Student: The target is ribonuclease VapC from an Omnitrophica bacterium: MIVLDTHVLIWLALIPGNLSKTASARISEESLAISAIAFLEIGHLLRKGRLKISATLTEFVNSLIETYEIEVIPLTPEIVEISIALLPEVNADPADRIIAASAIYLNAPLVTKDKNLRKAKIVSTVW

The starting antibody Fv is: VH: EVQLVESGGGLVQPGGSLRLSCAASGFIYGLYGAHWVRQAPGKGLEWVASIYMDVLMSSYADSVKGRFTISADTSKNTAYLQMNSLRAEDTAVYYCARRGPYSGGVSFGRFQGFAYWGQGTLVTVSS VL: DIQMTQSPSSLSASVGDRVTITCRASQSIIYLLAWYQQKPGKAPKLLIYSATTLQSGVPSRFSGSRSGTDFTLTISSLQPEDFATYYCQQRNKKPFTFGQGTKVEIK

Structure prediction before any mutation:
């Protein structure tokens, strides 16, 4: 199982050419998971006009989950506690920390292009 | 209710070809994952191929790579298995399978396992 | 590939017996294991998914457990309709490999 960050999920759906060859290969081989916090991030991108789609947030997300058989990781106290413990090592916004914490909790790699997460060595990353 | 119906099985000579179909019914049209699992007479279950409605997300067991091609027509809710260069060891009942539908919400392990199976179609490869 | 080693290959039991079937993964699969029941001439039926979660409509006498890479299917009180072959499957990564099966026979 691999955990996708929010941008990786969006690229998988809309712009798969943005995925690295390594990320694409792992996505085709392993079961996929996303944090529920990714729904909030997508909602903000839609509101800000940074992401434009012809569907509602609900339609877009449900279609991706169904199409790619994606596991949705809940926001739990255990995952939040891990995300808090990442400070000050990972000085990312709360959503990025929750995504990383979800991958740590599952003992699963995180697919991310983010250089800070890849350098921090606090979670196994794939890019 | 979701129903899966396989068709296209039959008797074929070694080196021949068959195309299996898996028609799905009992849900609104959309993209979905499709899986093929086979069972040789008196033997266990073997995963063969999966597709997630594009070329990026198709995968094959090593025993069939280069000979079998999985595809789908989302407008017909139908998955296909094109089987070329058939061998005696490909003799089996071929099942199509699908995980349970996404019902909304968030919890660990919600979508794991093949909840839906067709009744199977027999492929016999012999002289 | 992830190998799934299932044991025993067969067992004989009486109605009312407690039956335990084990499945070992060759590497970590987290909780991504399913159990299926298959009767002769029928498609497999999902019993347990995510190692421990009962599929809707499956009797509560079936249960699953996990310890590391070791997974167990338990039937607490065997019923006449439970004589079948049981398979585990991992869905952590492709190929989605099955165990070789366990045939549960009447004693």
């Amino acid at each position: 199982m691999i955990v996708l960050d929010t941008h990786v999920l969006i690229w998988l759906a809309l712009i798969p050419g943005n995925l690295s060859k390594t990320a694409s290969a792992r996505i085709s081989e392993e079961s996929l998971a996303i944090s529920a916090i990714a729904f909030l991030e997508i909602g903000h991108l839609l509101r800000k006009g940074r992401l434009k789609i012809s569907a509602t947030l609900t339609e877009f997300v449900n279609s991706l989950i169904e199409t790619y058989e994606i596991e949705v990781i809940p926001l739990t106290p255990e995952i939040v506690e891990i995300s808090i413990a990442l400070l000050p090592e990972v000085n990312a916004d709360p959503a990025d920390r929750i995504i990383a914490a979800s991958a740590i909790y599952l003992n699963a790699p995180l697919v991310t292009k983010d250089k800070n997460l890849r350098k921090a060595k606090i979670v196994s990353t794939v890019w | 209710e979701v129903q899966l119906v396989e068709s296209g099985g039959g008797l074929v000579q070694p080196g021949g070809s068959l195309r299996l179909s898996c028609a799905a019914s009992g849900f609104i049209y959309g993209l979905y994952g499709a899986h093929w699992v086979r069972q040789a007479p008196g033997k266990g279950l073997e995963w063969v191929a999966s597709i997630y409605m594009d070329v990026l997300m198709s995968s094959y067991a090593d025993s069939v790579k280069g000979r079998f091609t999985i595809s789908a027509d989302t407008s017909k809710n139908t998955a296909y298995l094109q089987m070329n260069s058939l061998r005696a060891e490909d003799t089996a009942v071929y099942y199509c399978a699908r995980r349970g539908p996404y019902s909304g919400g968030v919890s660990f392990g919600r979508f794991q396992g093949f909840a839906y199976w067709g009744q199977g179609t027999l492929v016999t490869v012999s002289s | 590939d992830i190998q799934m080693t299932q044991s025993p290959s067969s067992l004989s039991a009486s109605v009312g017996d407690r039956v335990t079937i084990t499945c070992r993964a060759s590497q970590s699969i987290i909780y991504l294991l399913a159990w299926y029941q298959q009767k002769p001439g029928k498609a497999p039926k999902l019993l347990i998914y995510s190692a421990t979660t009962l599929q809707s409509g499956v009797p509560s006498r079936f249960s699953g457990s996990r310890s590391g890479t070791d997974f167990t299917l338990t039937i607490s009180s065997l019923q006449p309709e439970d004589f079948a072959t049981y398979y585990c499957q991992q869905r952590n990564k492709k190929p989605f490999t099955f165990g070789q099966g366990t045939k549960v026979e009447i004693k």

Tutor: All structures and binding effects here are computed, not measured.

Student: Numbering each chain sequentially, the first trial is heavy-chain L56Y + S107Y. L56 grazes target P16, and S107 grazes target E71, V72 and P74. Which way does predicted affinity move?

Tutor: Downward. Y56 finds no steady partner, Y107 only brushes target V72, and the antibody shifts, losing packing on target I27, N62 and Y68. The added bulk may fit poorly.

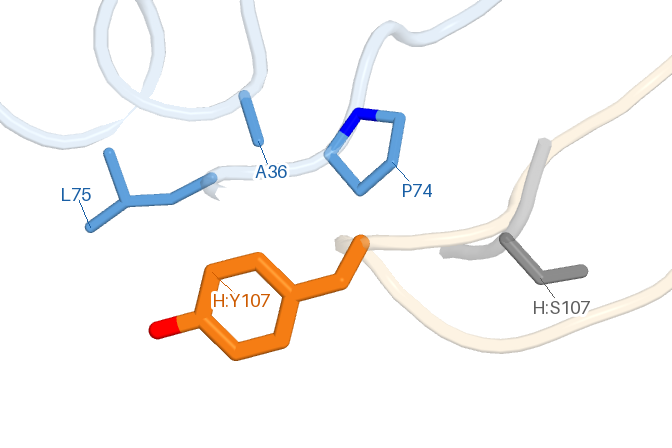
Heavy-chain S107Y near target A36, P74 and L75, with the old binder laid onto the new pose (old side chain gray, new orange, target blue). The close-ups each come from a single predicted structure, whose polar contacts are dashed; some don't hold up in repeat predictions, and the text doesn't count them.

Student: Consider heavy-chain G33Q + S59V. G33 lies loosely by target E66, T67 and E69, and S59 by target S28. Does this raise, lower or preserve predicted binding?

Tutor: It lowers it. Q33 hydrogen-bonds to target E69 and the E66 backbone, and V59 packs on target S28, so the contacts don't explain the loss.

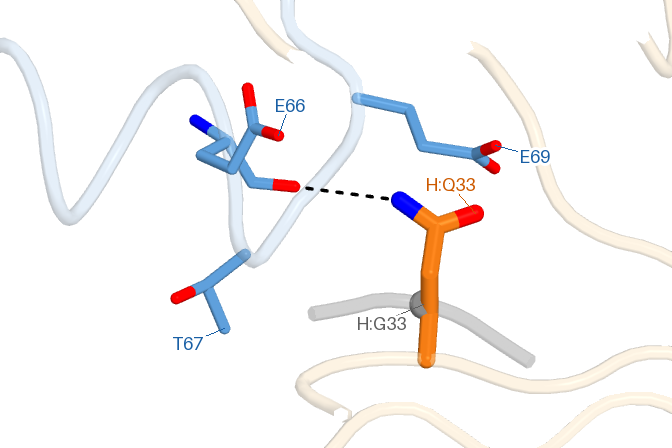
Heavy-chain G33Q with target E66, T67 and E69.

Student: Light-chain K94 hydrogen-bonds to the backbone of target S28 and E29 and packs against E29. True or false: K94H is predicted to bind less well than the working design.

Tutor: True, by a wide margin, and no reliable pose emerges. Histidine probably lacks the reach and charge that suit lysine to this acidic edge.

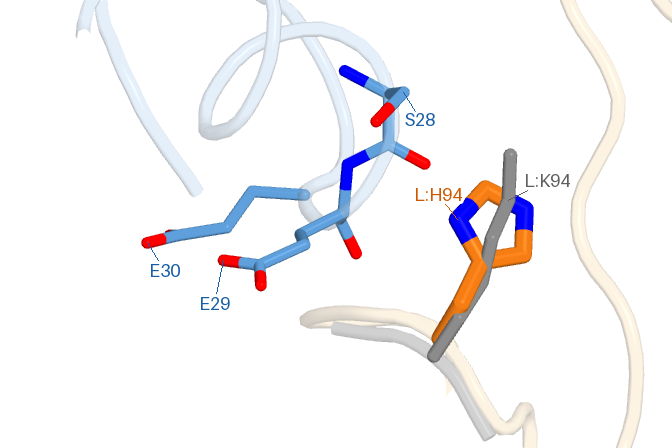
Light-chain K94H with target S28, E29 and E30.

Student: Light-chain N92 pairs backbones with target M1 and S31 and also hydrogen-bonds to M1's main chain. Does N92E compromise predicted binding?

Tutor: Yes, severely, leaving the pose uncertain. The backbone pairing may depend on a small, neutral, polar side chain.

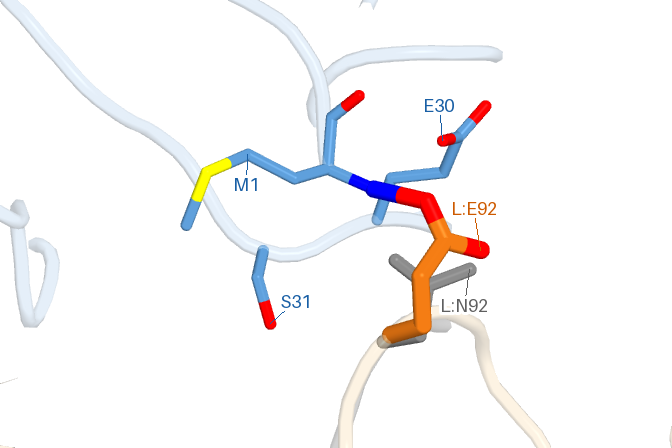
Light-chain N92E with target M1, E30 and S31.

Student: Heavy-chain Y102 rests on target N62 and I65, with a backbone hydrogen bond to E66. Is Y102L predicted to strengthen or weaken binding?

Tutor: To weaken it. Leucine packs on target I65 and E66 but loses N62 and the hydrogen bond, while heavy-chain F108 leaves target P74. Tyrosine's longer, polar-tipped side chain seems to suit this helix better.

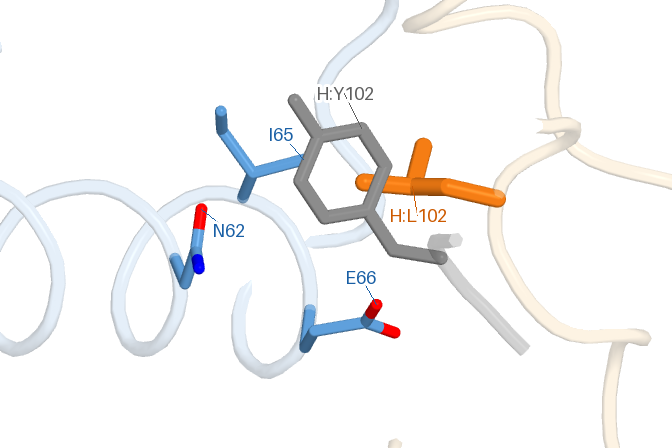
Heavy-chain Y102L with target N62, I65 and E66.

Student: Heavy-chain R99 forms a salt bridge with target E66 and packs on E69, while S107 makes only glancing contact. Where does R99Y + S107T take predicted affinity?

Tutor: Down. Y99 keeps the packing without the salt bridge, and T107 remains peripheral. Losing the charge may matter, but neither substitution is isolated here.

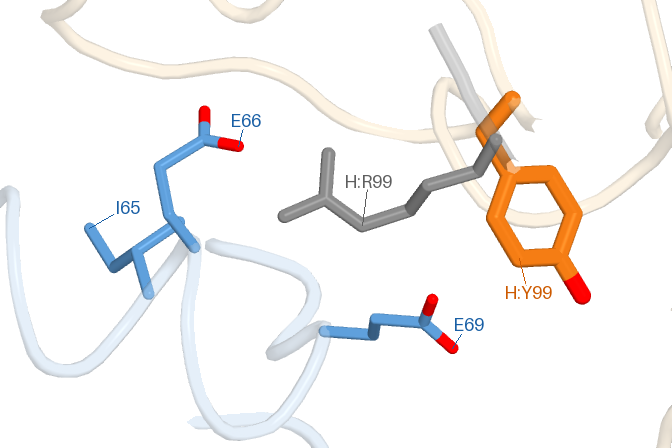
Heavy-chain R99Y with target I65, E66 and E69.

Student: Consider heavy-chain Y52W + S107R. Y52 packs on target Y68 and E69 and hydrogen-bonds to E69; S107 skims target E71, V72 and P74. What happens to predicted binding?

Tutor: It falls sharply. W52 keeps tyrosine's contacts, R107 finds no lasting partner, and heavy-chain Y102 leaves target N62. Crowding is possible, but these small changes don't account for the drop.

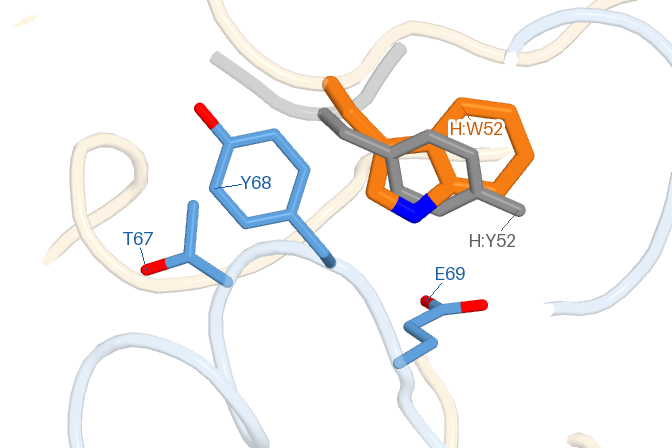
Heavy-chain Y52W with target T67, Y68 and E69.

Student: Light-chain N92 holds the backbone of target M1 and S31. True or false: N92F lowers predicted binding.

Tutor: True, greatly, with no dependable pose. An acid and an aromatic both fare badly, suggesting that asparagine's compact amide matters.

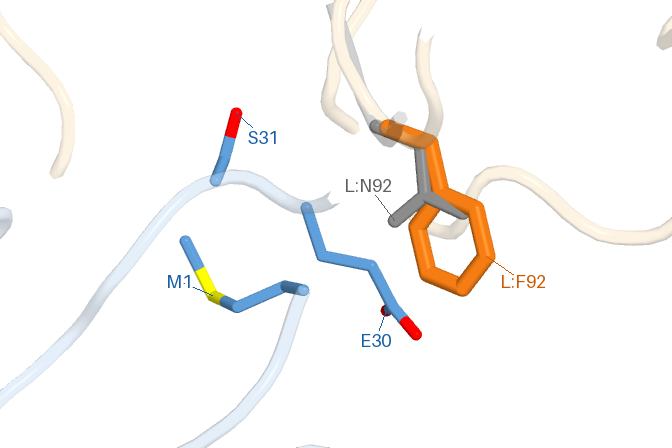
Light-chain N92F, laid onto the earlier design's pose, with target M1, E30 and S31.

Student: Heavy-chain L31 brushes target E66 and T67, and Y102 lies on the same helix. Does L31D + Y102L compromise predicted binding?

Tutor: Yes, heavily, and the pose is unresolved. Y102L alone costs less, so aspartate appears to add harm, perhaps by repelling target E66.

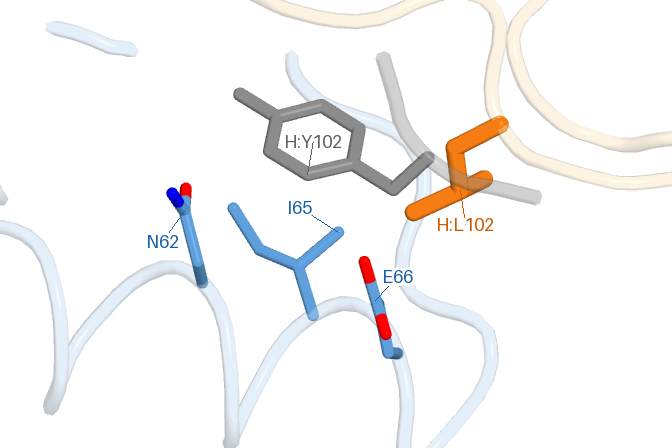
Heavy-chain Y102L with target N62, I65 and E66.

Student: Light-chain K93 leans on target E30. Should K93G strengthen or weaken modelled binding?

Tutor: Weaken it greatly, with no trustworthy pose. Glycine removes the packing and a positive charge beside an acid, and may loosen the loop.

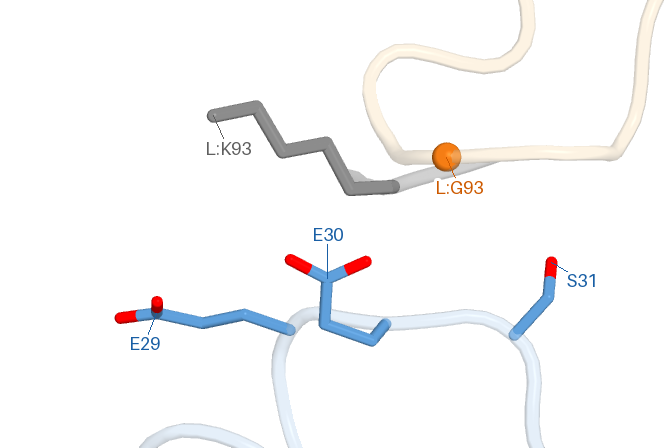
Light-chain K93G with target E29, E30 and S31.

Student: Next is heavy-chain R99F + P101R. R99 bridges to target E66 and packs on E69; P101 just reaches E66. Which way does predicted affinity go?

Tutor: Downward. R101 takes over the salt bridge and F99 packs on target E69, but heavy-chain Y102 loses target N62, and light-chain R91 switches from target E69 to E71. Replacing proline may reshape the loop.

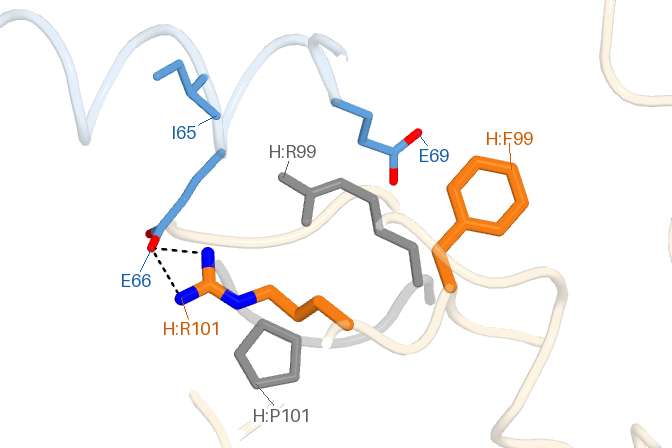
Heavy-chain R99F + P101R with target I65, E66 and E69.

Student: Consider heavy-chain R99E, replacing that same partner of target E66 and E69. Is predicted binding raised, lowered or preserved?

Tutor: Lowered drastically, without a credible pose. A negative charge between those glutamates probably repels them.

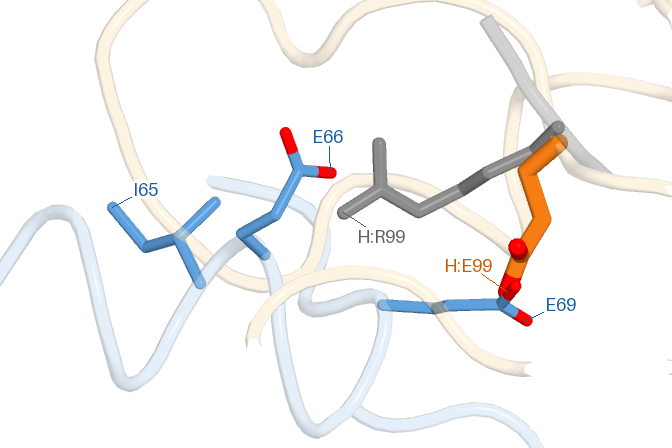
Heavy-chain R99E, laid onto the earlier design's pose, with target I65, E66 and E69.

Student: Heavy-chain D54 has no steady partner, and G109's backbone hydrogen-bonds to target E71. True or false: D54F + G109K reduces predicted binding.

Tutor: True. F54 packs on target T67, but K109 loses the hydrogen bond and the antibody shifts off target I27 and N62. Position 109 may need glycine's flexibility, though either substitution could be responsible.

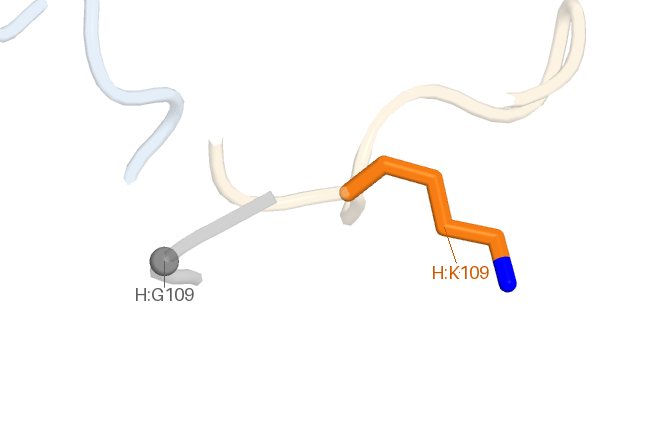
Heavy-chain G109K, with the old binder laid onto the new pose and no target residue close enough to draw.

Student: Heavy-chain L31 grazes target E66 and T67, while Y52 packs on target Y68 and E69 and hydrogen-bonds to E69. Does L31F + Y52L compromise predicted binding?

Tutor: No, it improves it, and this becomes the working design. L52 keeps the packing without the hydrogen bond. F31 has no steady contact, but nearby heavy-chain Y29 now packs on target E66. The loops may settle better, though the credit belongs to the pair.

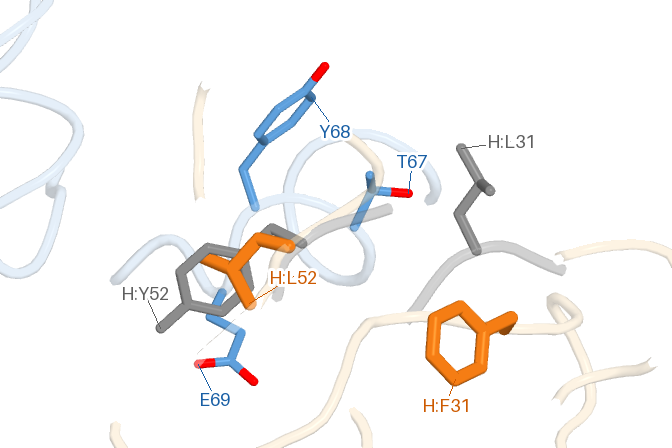
Heavy-chain L31F + Y52L with target T67, Y68 and E69.

Student: Heavy-chain R99 now hydrogen-bonds to target I65's backbone, besides contacting E66 and E69. Is R99Y alone predicted to strengthen or weaken binding?

Tutor: Neither; it stays about level, and the working design keeps arginine. Y99 retains only the packing on target E69, and light-chain R91 loses its salt bridge there. Positive charge at 99 therefore seems dispensable in this background.

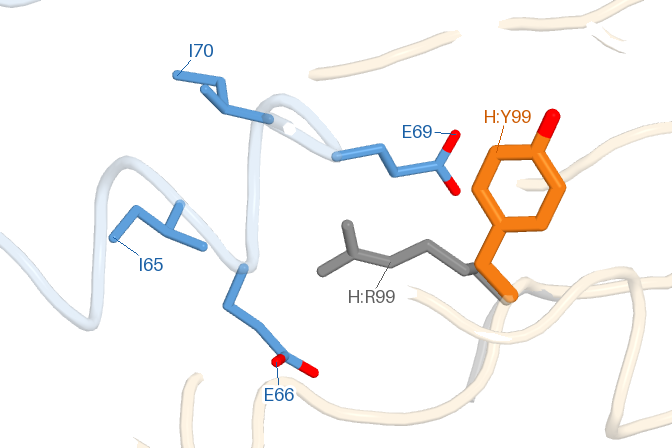
Heavy-chain R99Y with target I65, E66, E69 and I70.

Student: Heavy-chain F111 makes a backbone hydrogen bond to target E71. Where does F111N send predicted affinity?

Tutor: Upward, so it joins the working design. N111 has no steady target contact, but heavy-chain H35 gains packing on target E69, and heavy-chain M57 on target S28. The benefit looks indirect, perhaps because removing the ring lets the loops seat more closely.

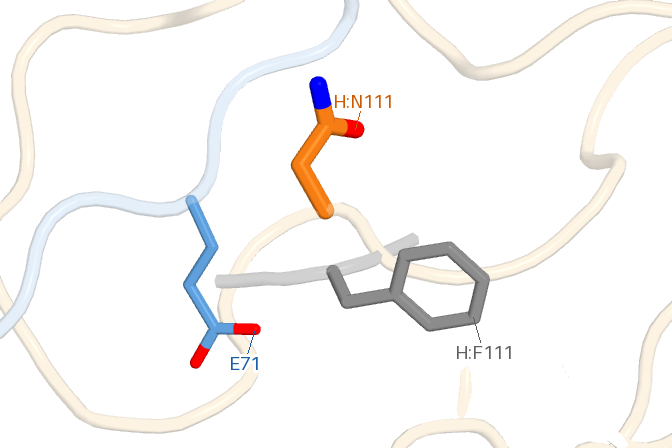
Heavy-chain F111N with target E71.

Student: Consider heavy-chain Y102F, where tyrosine now packs on target N62, I65 and V72. Does predicted binding rise, fall or hold?

Tutor: It falls. F102 contacts target I65, E66 and V72 but loses N62, and heavy-chain Y29 and H35 lose packing too. Leucine also misses N62, so tyrosine's hydroxyl may help position the side chain.

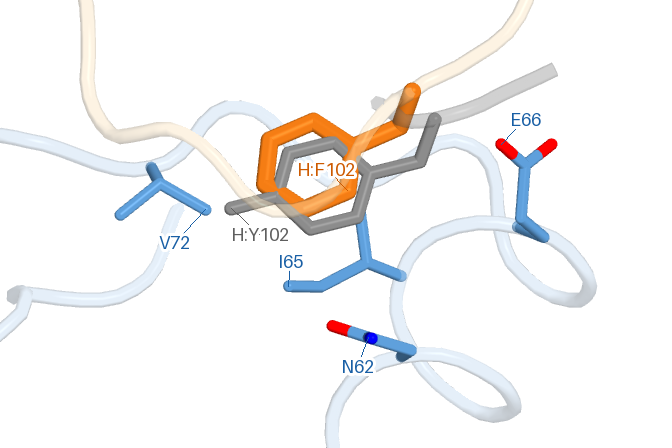
Heavy-chain Y102F with target N62, I65, E66 and V72.

Student: Which design is best overall?

Tutor: The one carrying heavy-chain L31F + Y52L + F111N, with a confidently modelled interface and far better predicted binding than the start: VH: EVQLVESGGGLVQPGGSLRLSCAASGFIYGFYGAHWVRQAPGKGLEWVASILMDVLMSSYADSVKGRFTISADTSKNTAYLQMNSLRAEDTAVYYCARRGPYSGGVSFGRNQGFAYWGQGTLVTVSS VL: DIQMTQSPSSLSASVGDRVTITCRASQSIIYLLAWYQQKPGKAPKLLIYSATTLQSGVPSRFSGSRSGTDFTLTISSLQPEDFATYYCQQRNKKPFTFGQGTKVEIK

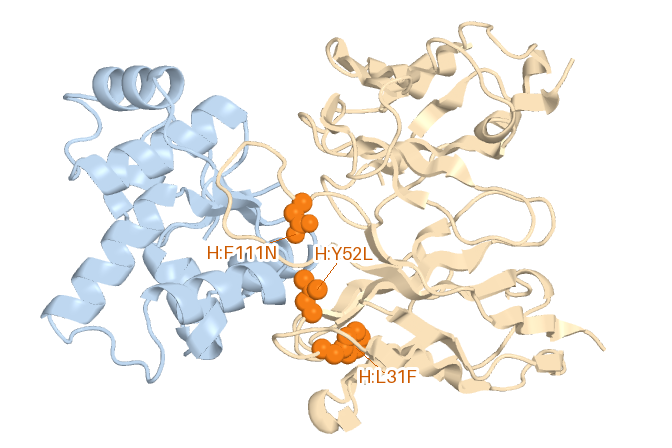
The final complex, target pale blue and binder pale orange, with side chains that differ from the start as orange spheres.

Student: What does this target want from a binder?

Tutor: The predictions favor keeping light-chain N92, K93 and K94: a compact amide at target M1 and S31, and long, positive side chains beside target E29 and E30. Target E69 is met by heavy-chain H35 and R99 and light-chain R91; position 99 also tolerates tyrosine alongside heavy-chain L31F + Y52L. Target E71 takes hydrogen bonds from heavy-chain G109 and Q112 and light-chain Y31.

For packing, they favor heavy-chain Y102 on target N62, I65 and V72, and leucine at heavy-chain 52, paired with F31, against target Y68 and E69. Heavy-chain F108 covers the patch around target I73 and Y105, while heavy-chain 111 does better as asparagine than phenylalanine.

They disfavor acids at heavy-chain 31 and 99 or light-chain 92, and replacing heavy-chain Y102 with leucine or phenylalanine. Larger residues at heavy-chain 107 and 109 also look unfavorable, though those appear only in paired substitutions.